Designing a minibinder against SCO5314

Our target was SCO5314, an uncharacterized protein from Streptomyces coelicolor, with this sequence: MHHTLIVARMAPGAAPDIAKVFAESDSGELPHLVGVNRRSLFEFGDGVYLHLIESDEDPAPTIGRLTGHPEFRQVSERLEPYVSAYDPATWRGPKDAMARCFYRWERTPAG

The starting binder was a helical protein of 82 residues: SEEDAERLKRVYSELFDEAEEIISEEGGDIDEDEYARAMARLIREAKRLLREYGFTDPDEIEQLAIRLAPNAFFLYFLFNYQ

Structure prediction before any mutation:
Amino acid sequence: MHHTLIVARMAPGAAPDIAKVFAESDSGELPHLVGVNRRSLFEFGDGVYLHLIESDEDPAPTIGRLTGHPEFRQVSERLEPYVSAYDPATWRGPKDAMARCFYRWERTPAG
Amino acid sequence: SEEDAERLKRVYSELFDEAEEIISEEGGDIDEDEYARAMARLIREAKRLLREYGFTDPDEIEQLAIRLAPNAFFLYFLFNYQ
């Protein structure tokens, strides 16, 4: 299971609007094409947006093959009023939006 | 306003196309120095587009450009670089 945690800014009061964008997109083909098993969106404090993607594999190669897919473009355009880089002045690439995992523990499944 | 929101949507759409073109010109792999140059270029393009779509207040144009240009790259990379 691959975990991707994206950290960004969100507009005040935008949680229902952002949820609607992903609810509509997630009802289509996009999560199946990318291989997303679970998407969780969190708001923290004063406009911090946290986006957890759980997938079987790193989603980046599959997303790259889907460049130009209309649903990707629509999600980006619909999110623009609500979601932005955490610190636009210092953002220098995608890794600046990703939380670094520095510890993981998993309980062994009982079955 | 609703008219302003529609204008911003169109500006952003063109800016997203420009961000994609810049990244394609760099071979898809952009280092930090290339990113800084691309960002400056995209901010200039955002200001030009904002004026083209009828925004006139220089302070408003500046504030919108520094939001829209980084967002075009951020959302492009979110969907394409990982």

The site on the target took in strand residues around I6, helical residues including I63 and the stretch from F72 to E80, and a loop carrying W91, R92 and P94. Every structure and outcome here was computed, and none was measured. At the outset, the binder could not be placed reliably on the target.

The first variant changed binder Y to I at position 35 and L to T at position 75, in the second and third helices. Neither old residue had contacts we could trust. In summary, the predicted change was neutral. The binder still found no dependable position, and the start remained our working design.

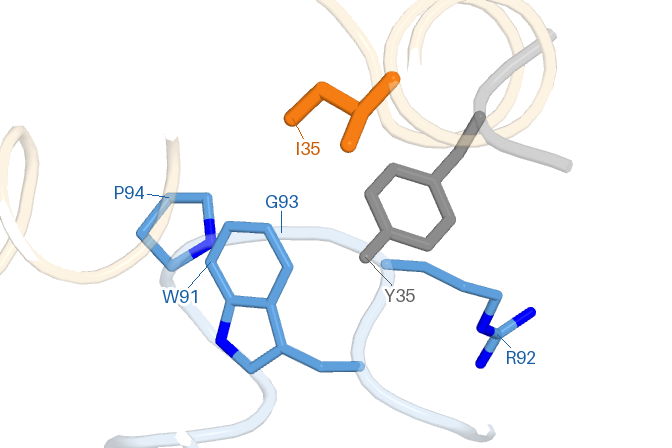
Binder Y to I at position 35 with target W91, R92 and P94, showing the old side chain in gray, the new in orange and target residues in blue. Only one of the repeated predictions is pictured each time, with dashes for its possible hydrogen bonds; only those that persist from model to model count as bonds in the text.

Next came N to L at position 80 and Y to M at position 81, near the binder's end, again with no known partners. Against the target, this form was predicted to do as poorly as the working design. It offered no reliable contacts to interpret and was dropped.

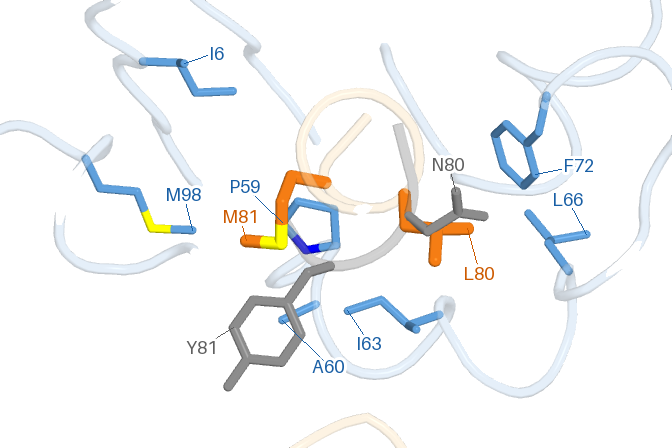
Binder N to L at position 80 and Y to M at position 81 with target I6, I63 and F72, the old binder overlaid on the new pose.

Then binder Y went to F at position 12, in the first helix, where the tyrosine had no established contacts. Predicted binding went up, and this became the working design. The binder now had a definite position, with its F12 against target E77 and E80. Only a hydroxyl had been removed, so a plain ring may have sat more comfortably along the carbon stems of those glutamates.

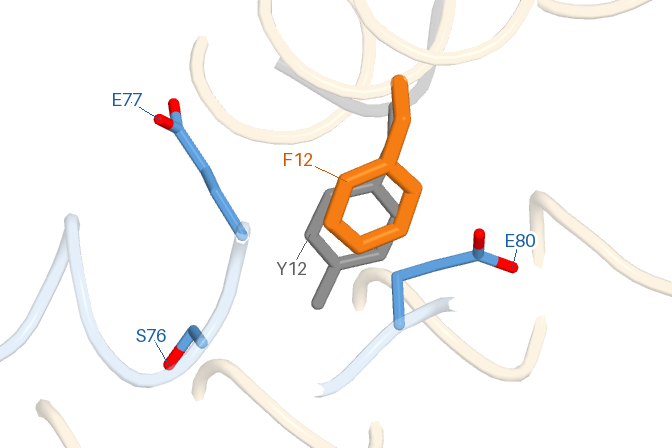
Binder Y to F at position 12 with target S76, E77 and E80.

Four binder mutations followed: F to Y at position 16, E to D at 32, P to Q at 70 and Q to L at 82. Binder F16 had rested on target R73 and S76, E32 on target R92, and the terminal Q82 on target A60, while P70 had no regular partner. The predicted verdict was an improvement, and all four were kept. Binder Y16 retained the same partners, D32 formed a salt bridge with target R92, Q70 grazed target P88, and L82 settled among target I6, I53, I63 and M98. The charge pairing and the hydrophobic packing were both plausible contributors, though neither was tested alone.

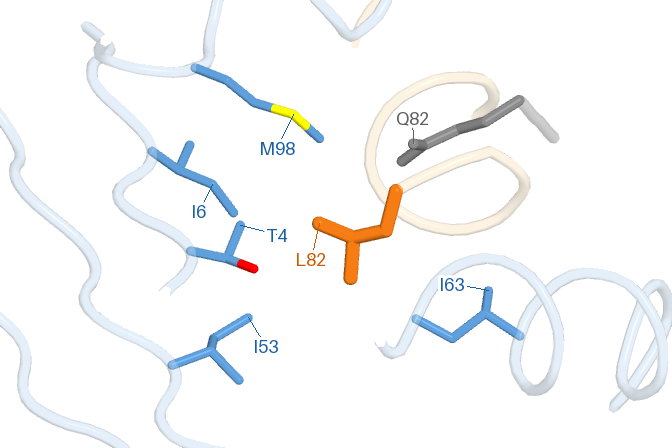
Binder Q to L at position 82 with target I6, I53, I63 and M98, the old binder overlaid on the new pose.

The next variant changed Y to W at position 35, R to I at 67, L to Q at 75 and Y to F at 81. Binder Y35 had lain against target W91 and R92, and R67 had paired with target E80. Binder L75 had covered target S76, L79 and E80, and Y81 had touched target P94. This form was predicted to perform far worse than the working design and was discarded. The binder could no longer be placed reliably. Losing a salt bridge while making an interface leucine polar could explain that, but any of the four might have contributed.

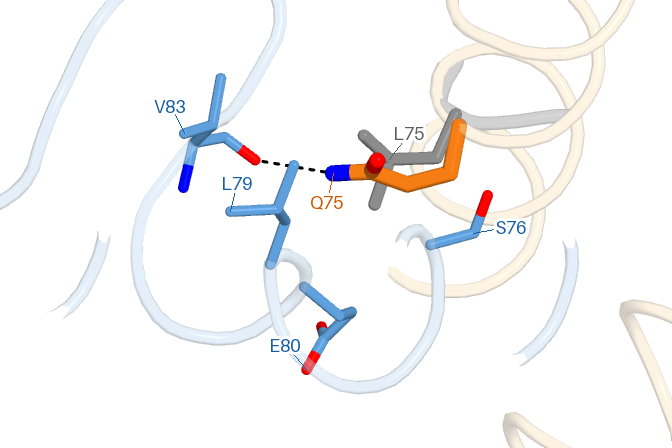
Binder L to Q at position 75 with target S76, L79 and E80.

In the binder's third helix, F went to M at position 74 and F to R at 79. The first ring had contacted target A8, S84, A85 and W91, and the second target F22, F72, V75 and L79. Predicted binding stayed flat, so the working design stood. Binder M74 covered much the same surface, while R79 kept only target F72. Binder S13 gained a hydrogen bond to target R73, which perhaps offset some lost packing.

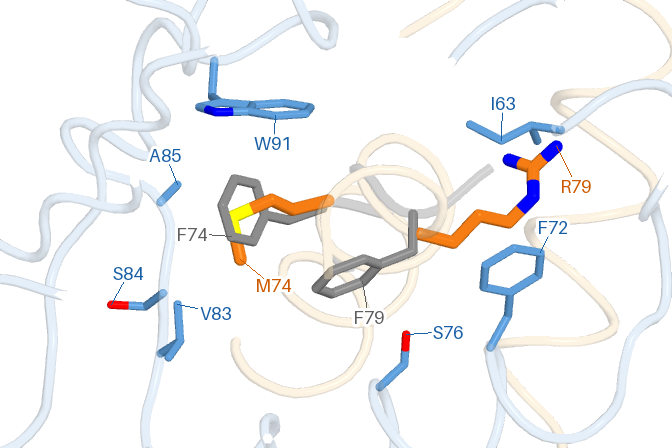
Binder F to M at position 74 and F to R at position 79 with target F72, S84, A85 and W91.

Then came R to A at position 67 and N to Q at 80. Binder R67 had made the salt bridge to target E80, and N80 had brushed the surface around target T67. Taken together, these were a predicted setback and were not kept. Binder A67 made no lasting contact, binder L68 and N71 stopped packing against target E80, and binder Q80 only skimmed target I63 and T67. The looser hold around target E80 seemed the likelier cause.

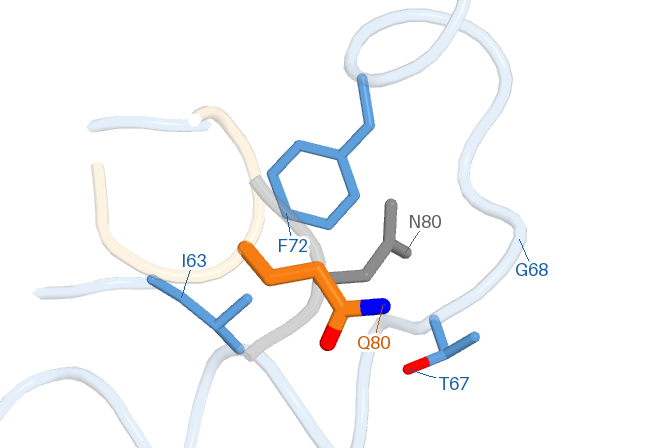
Binder N to Q at position 80 with target I63, T67, G68 and F72.

Another variant changed Q to Y at position 70 and F to W at 74. Binder Q70 had just reached target P88, and F74 had lain on target A8, S84, A85 and W91. Against the target, this form was predicted to be on a par with the working design, which stayed. Binder Y70 met target A85 and hydrogen-bonded to the backbone of target P88, and W74 added target V83. Some packing was lost elsewhere, possibly cancelling what the larger rings gained.

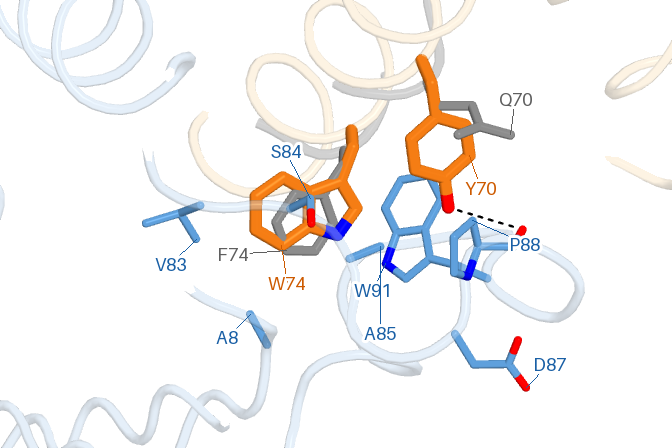
Binder Q to Y at position 70 and F to W at position 74 with target V83, A85, P88 and W91.

Next were Y to L at position 16, Q to I at 70, F to M at 74 and F to W at 77. Binder Y16 had leaned on target R73 and S76, and the other three had lined the target loop, with F77 against target W91 and P94. Predicted binding went down, and the set was dropped. Binder L16 traded target R73 for E77, I70 and M74 touched target W91, and W77 left that tryptophan for target I63. Binder N71 also lost its hold on target E80, suggesting a shifted helix, though no single mutation could be blamed.

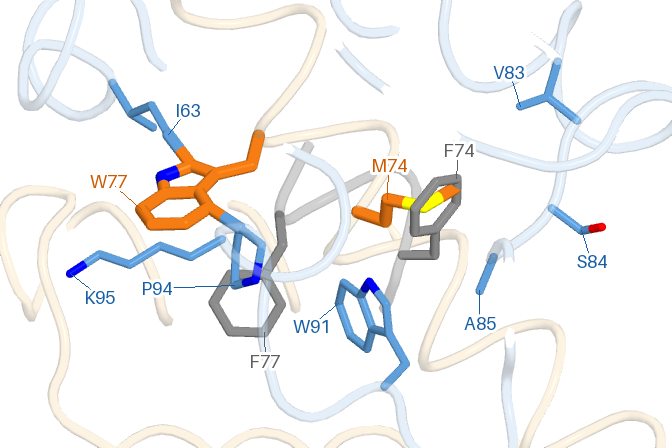
Binder F to M at position 74 and F to W at position 77 with target I63, A85, W91 and P94.

Then F went to M at position 73 and F to L at 77. Both binder rings had pressed on target W91, and the second also on target P94. The result, in short, was a large predicted improvement, and both mutations entered the working design. Binder L77 kept both partners, M73 only grazed target W91, and N80 gained packing and a backbone hydrogen bond with target T67. Less bulk beside the target's tryptophan may have let the helix seat better.

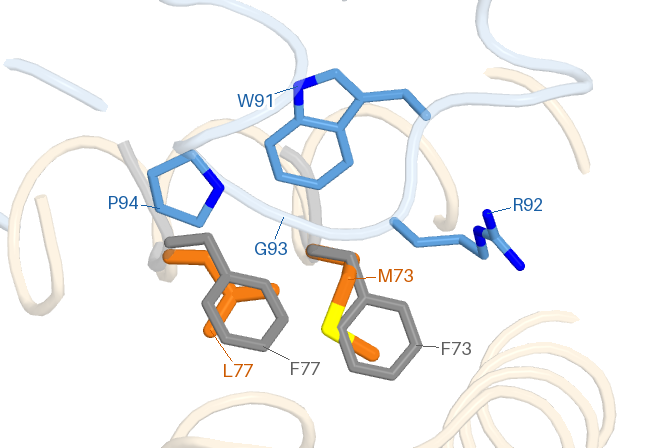
Binder F to M at position 73 and F to L at position 77 with target W91, R92 and P94.

At the binder's tail, Y went to T at position 81 and L to M at 82. The tyrosine had by now been resting on target T67, and the leucine on target I6 and I63. This form was predicted to fare worse than the working design and was set aside. Binder T81 scarcely reached target P94, M82 met target A60, I63 and M98 but missed I6, and F79 lost much of its packing. The tail had probably slipped from a better seat.

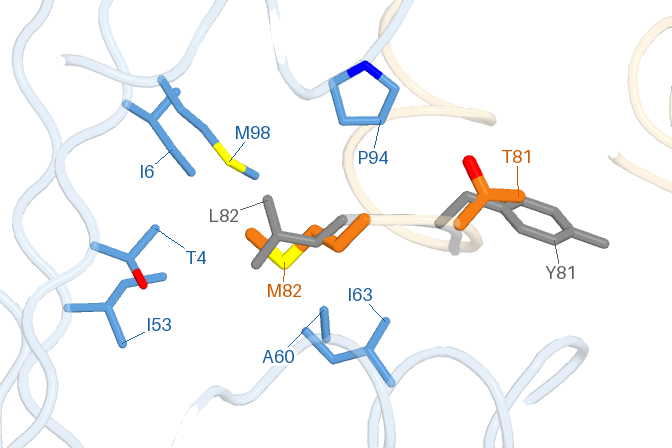
Binder Y to T at position 81 and L to M at position 82 with target I6, I63, P94 and M98.

The following variant changed L to S at position 75 and L to Y at 82. The first binder leucine had touched target S76 and E80, and the second target I6 and I63. Predicted binding fell sharply, so both leucines stayed. Binder S75 hardly met target S76, and Y82 lay instead against target A60, P94, K95 and M98. Serine was perhaps too small and polar, and tyrosine too bulky, but their effects were not separated.

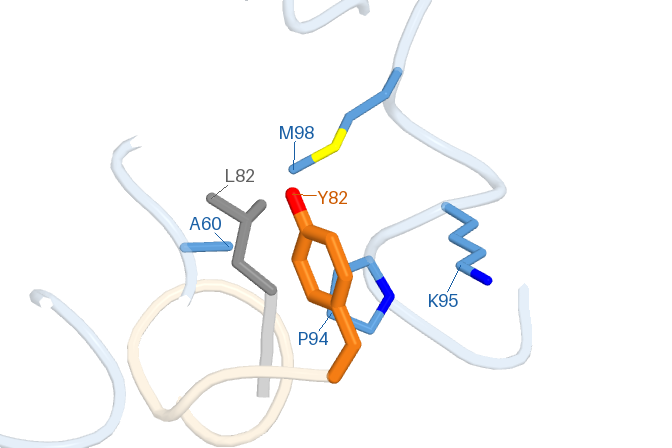
Binder L to Y at position 82 with target A60, P94, K95 and M98, the old binder overlaid on the new pose.

Then came E to Q at position 14, L to E at 64, Y to T at 81 and L to Q at 82. Binder E14 and L64 had no consistent partners, whereas Y81 had touched target T67, and L82 target I6 and I63. Overall, this was a large predicted setback, and nothing was retained. Binder Q14 and E64 stayed off the interface, T81 brushed target P94, and Q82 met target A60, I63 and M98 but missed I6. A polar amide likely suited that hydrophobic patch poorly, although the new charge at binder position 64 might also have disturbed the fold.

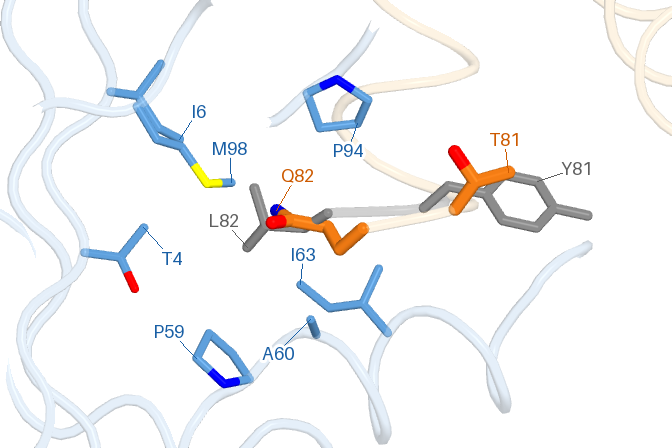
Binder Y to T at position 81 and L to Q at position 82 with target I6, A60, I63 and P94.

In the binder's first helix, E went to S at position 20, where the glutamate had lightly touched target G68. Against the target, the serine form was predicted to do about as well as the working design, and was not adopted. It made no persistent contact, suggesting that this peripheral position contributed little.

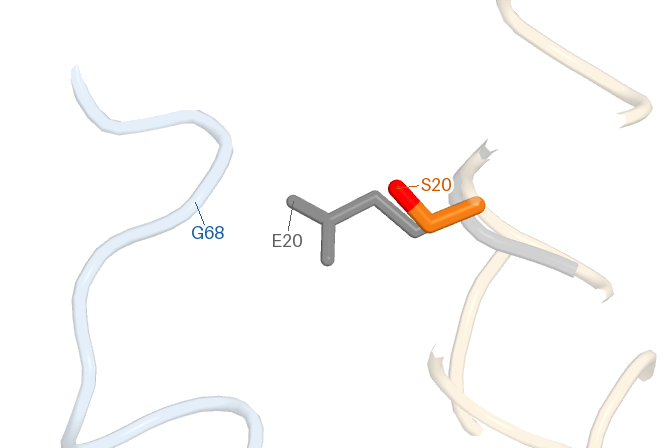
Binder E to S at position 20 with target G68.

Another set changed Y to F at position 35, L to F at 77, L to I at 78 and Y to N at 81. Binder Y35 had packed against target W91 and R92 and hydrogen-bonded to the tryptophan's backbone. Binder L77 had touched target W91 and P94, L78 target I6, and Y81 target T67. Predicted binding dropped steeply, and the working design stood. The first three positions kept their packing partners, but binder F35 lacked the hydrogen bond, N81 moved to target P94, and N80 lost its backbone bond to target T67. Restoring the ring at binder position 77 and removing the one at 81 may have unseated the helix end.

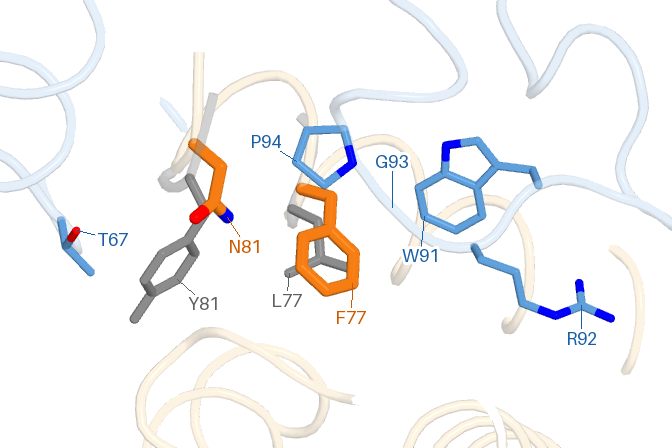
Binder L to F at position 77 and Y to N at position 81 with target T67, W91 and P94.

Y to F at position 35 was then paired with L to A at 50, both in the second helix. Binder Y35 had been bonded to the backbone of target W91, while L50 lay off the interface. The predicted change was, in sum, neutral, and neither was carried forward. Binder F35 still packed against target W91 and R92. The hydroxyl therefore seemed dispensable, pointing to the other mutations for the previous variant's decline.

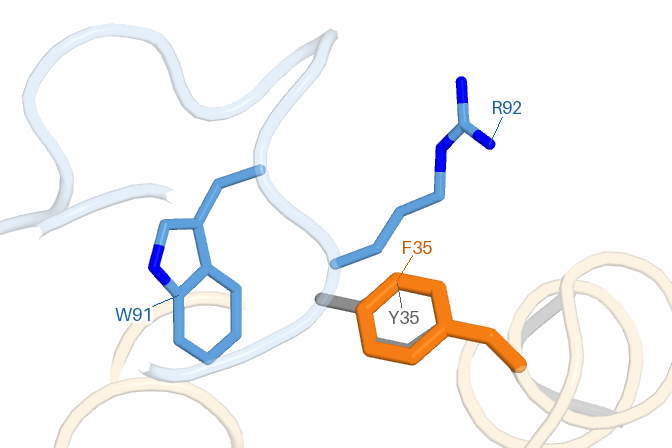
Binder Y to F at position 35 with target W91 and R92.

The best design overall carried the new binder residues F12, Y16, D32, Q70, M73, L77 and L82. It was predicted to bind far better than the start, with moderate confidence in the modelled interface.

Its sequence was: SEEDAERLKRVFSELYDEAEEIISEEGGDIDDDEYARAMARLIREAKRLLREYGFTDPDEIEQLAIRLAQNAMFLYLLFNYL

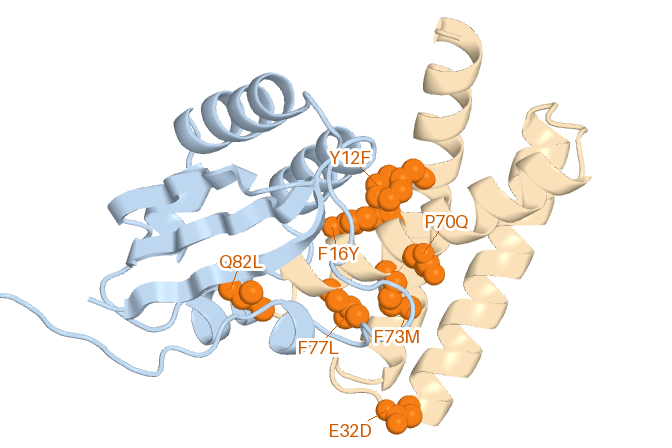
The whole final complex, with the target in pale blue, the binder in pale orange and side chains that differ from the start as orange spheres.

So what did this target want? The predictions favored phenylalanine at binder position 12, against target E77 and E80, the only gain traced to a single mutation. From grouped mutations, they favored leucine at binder position 75 on the target helix, at 77 beside target W91 and P94 with methionine at binder 73, and at 82 against target I6 and I63. They also favored keeping binder Y81 near target T67, and salt bridges from binder R67 to target E80 and binder D32 to target R92.

Binder positions 20, 50, 70, 74 and 79 tolerated some change, and 35 accepted phenylalanine, but extra contacts alone did not ensure better predicted binding. The predictions argued against variants with a large ring at binder position 77, a polar residue at 75, replacements for the tail's tyrosine and leucine, or a weakened hold on target E80.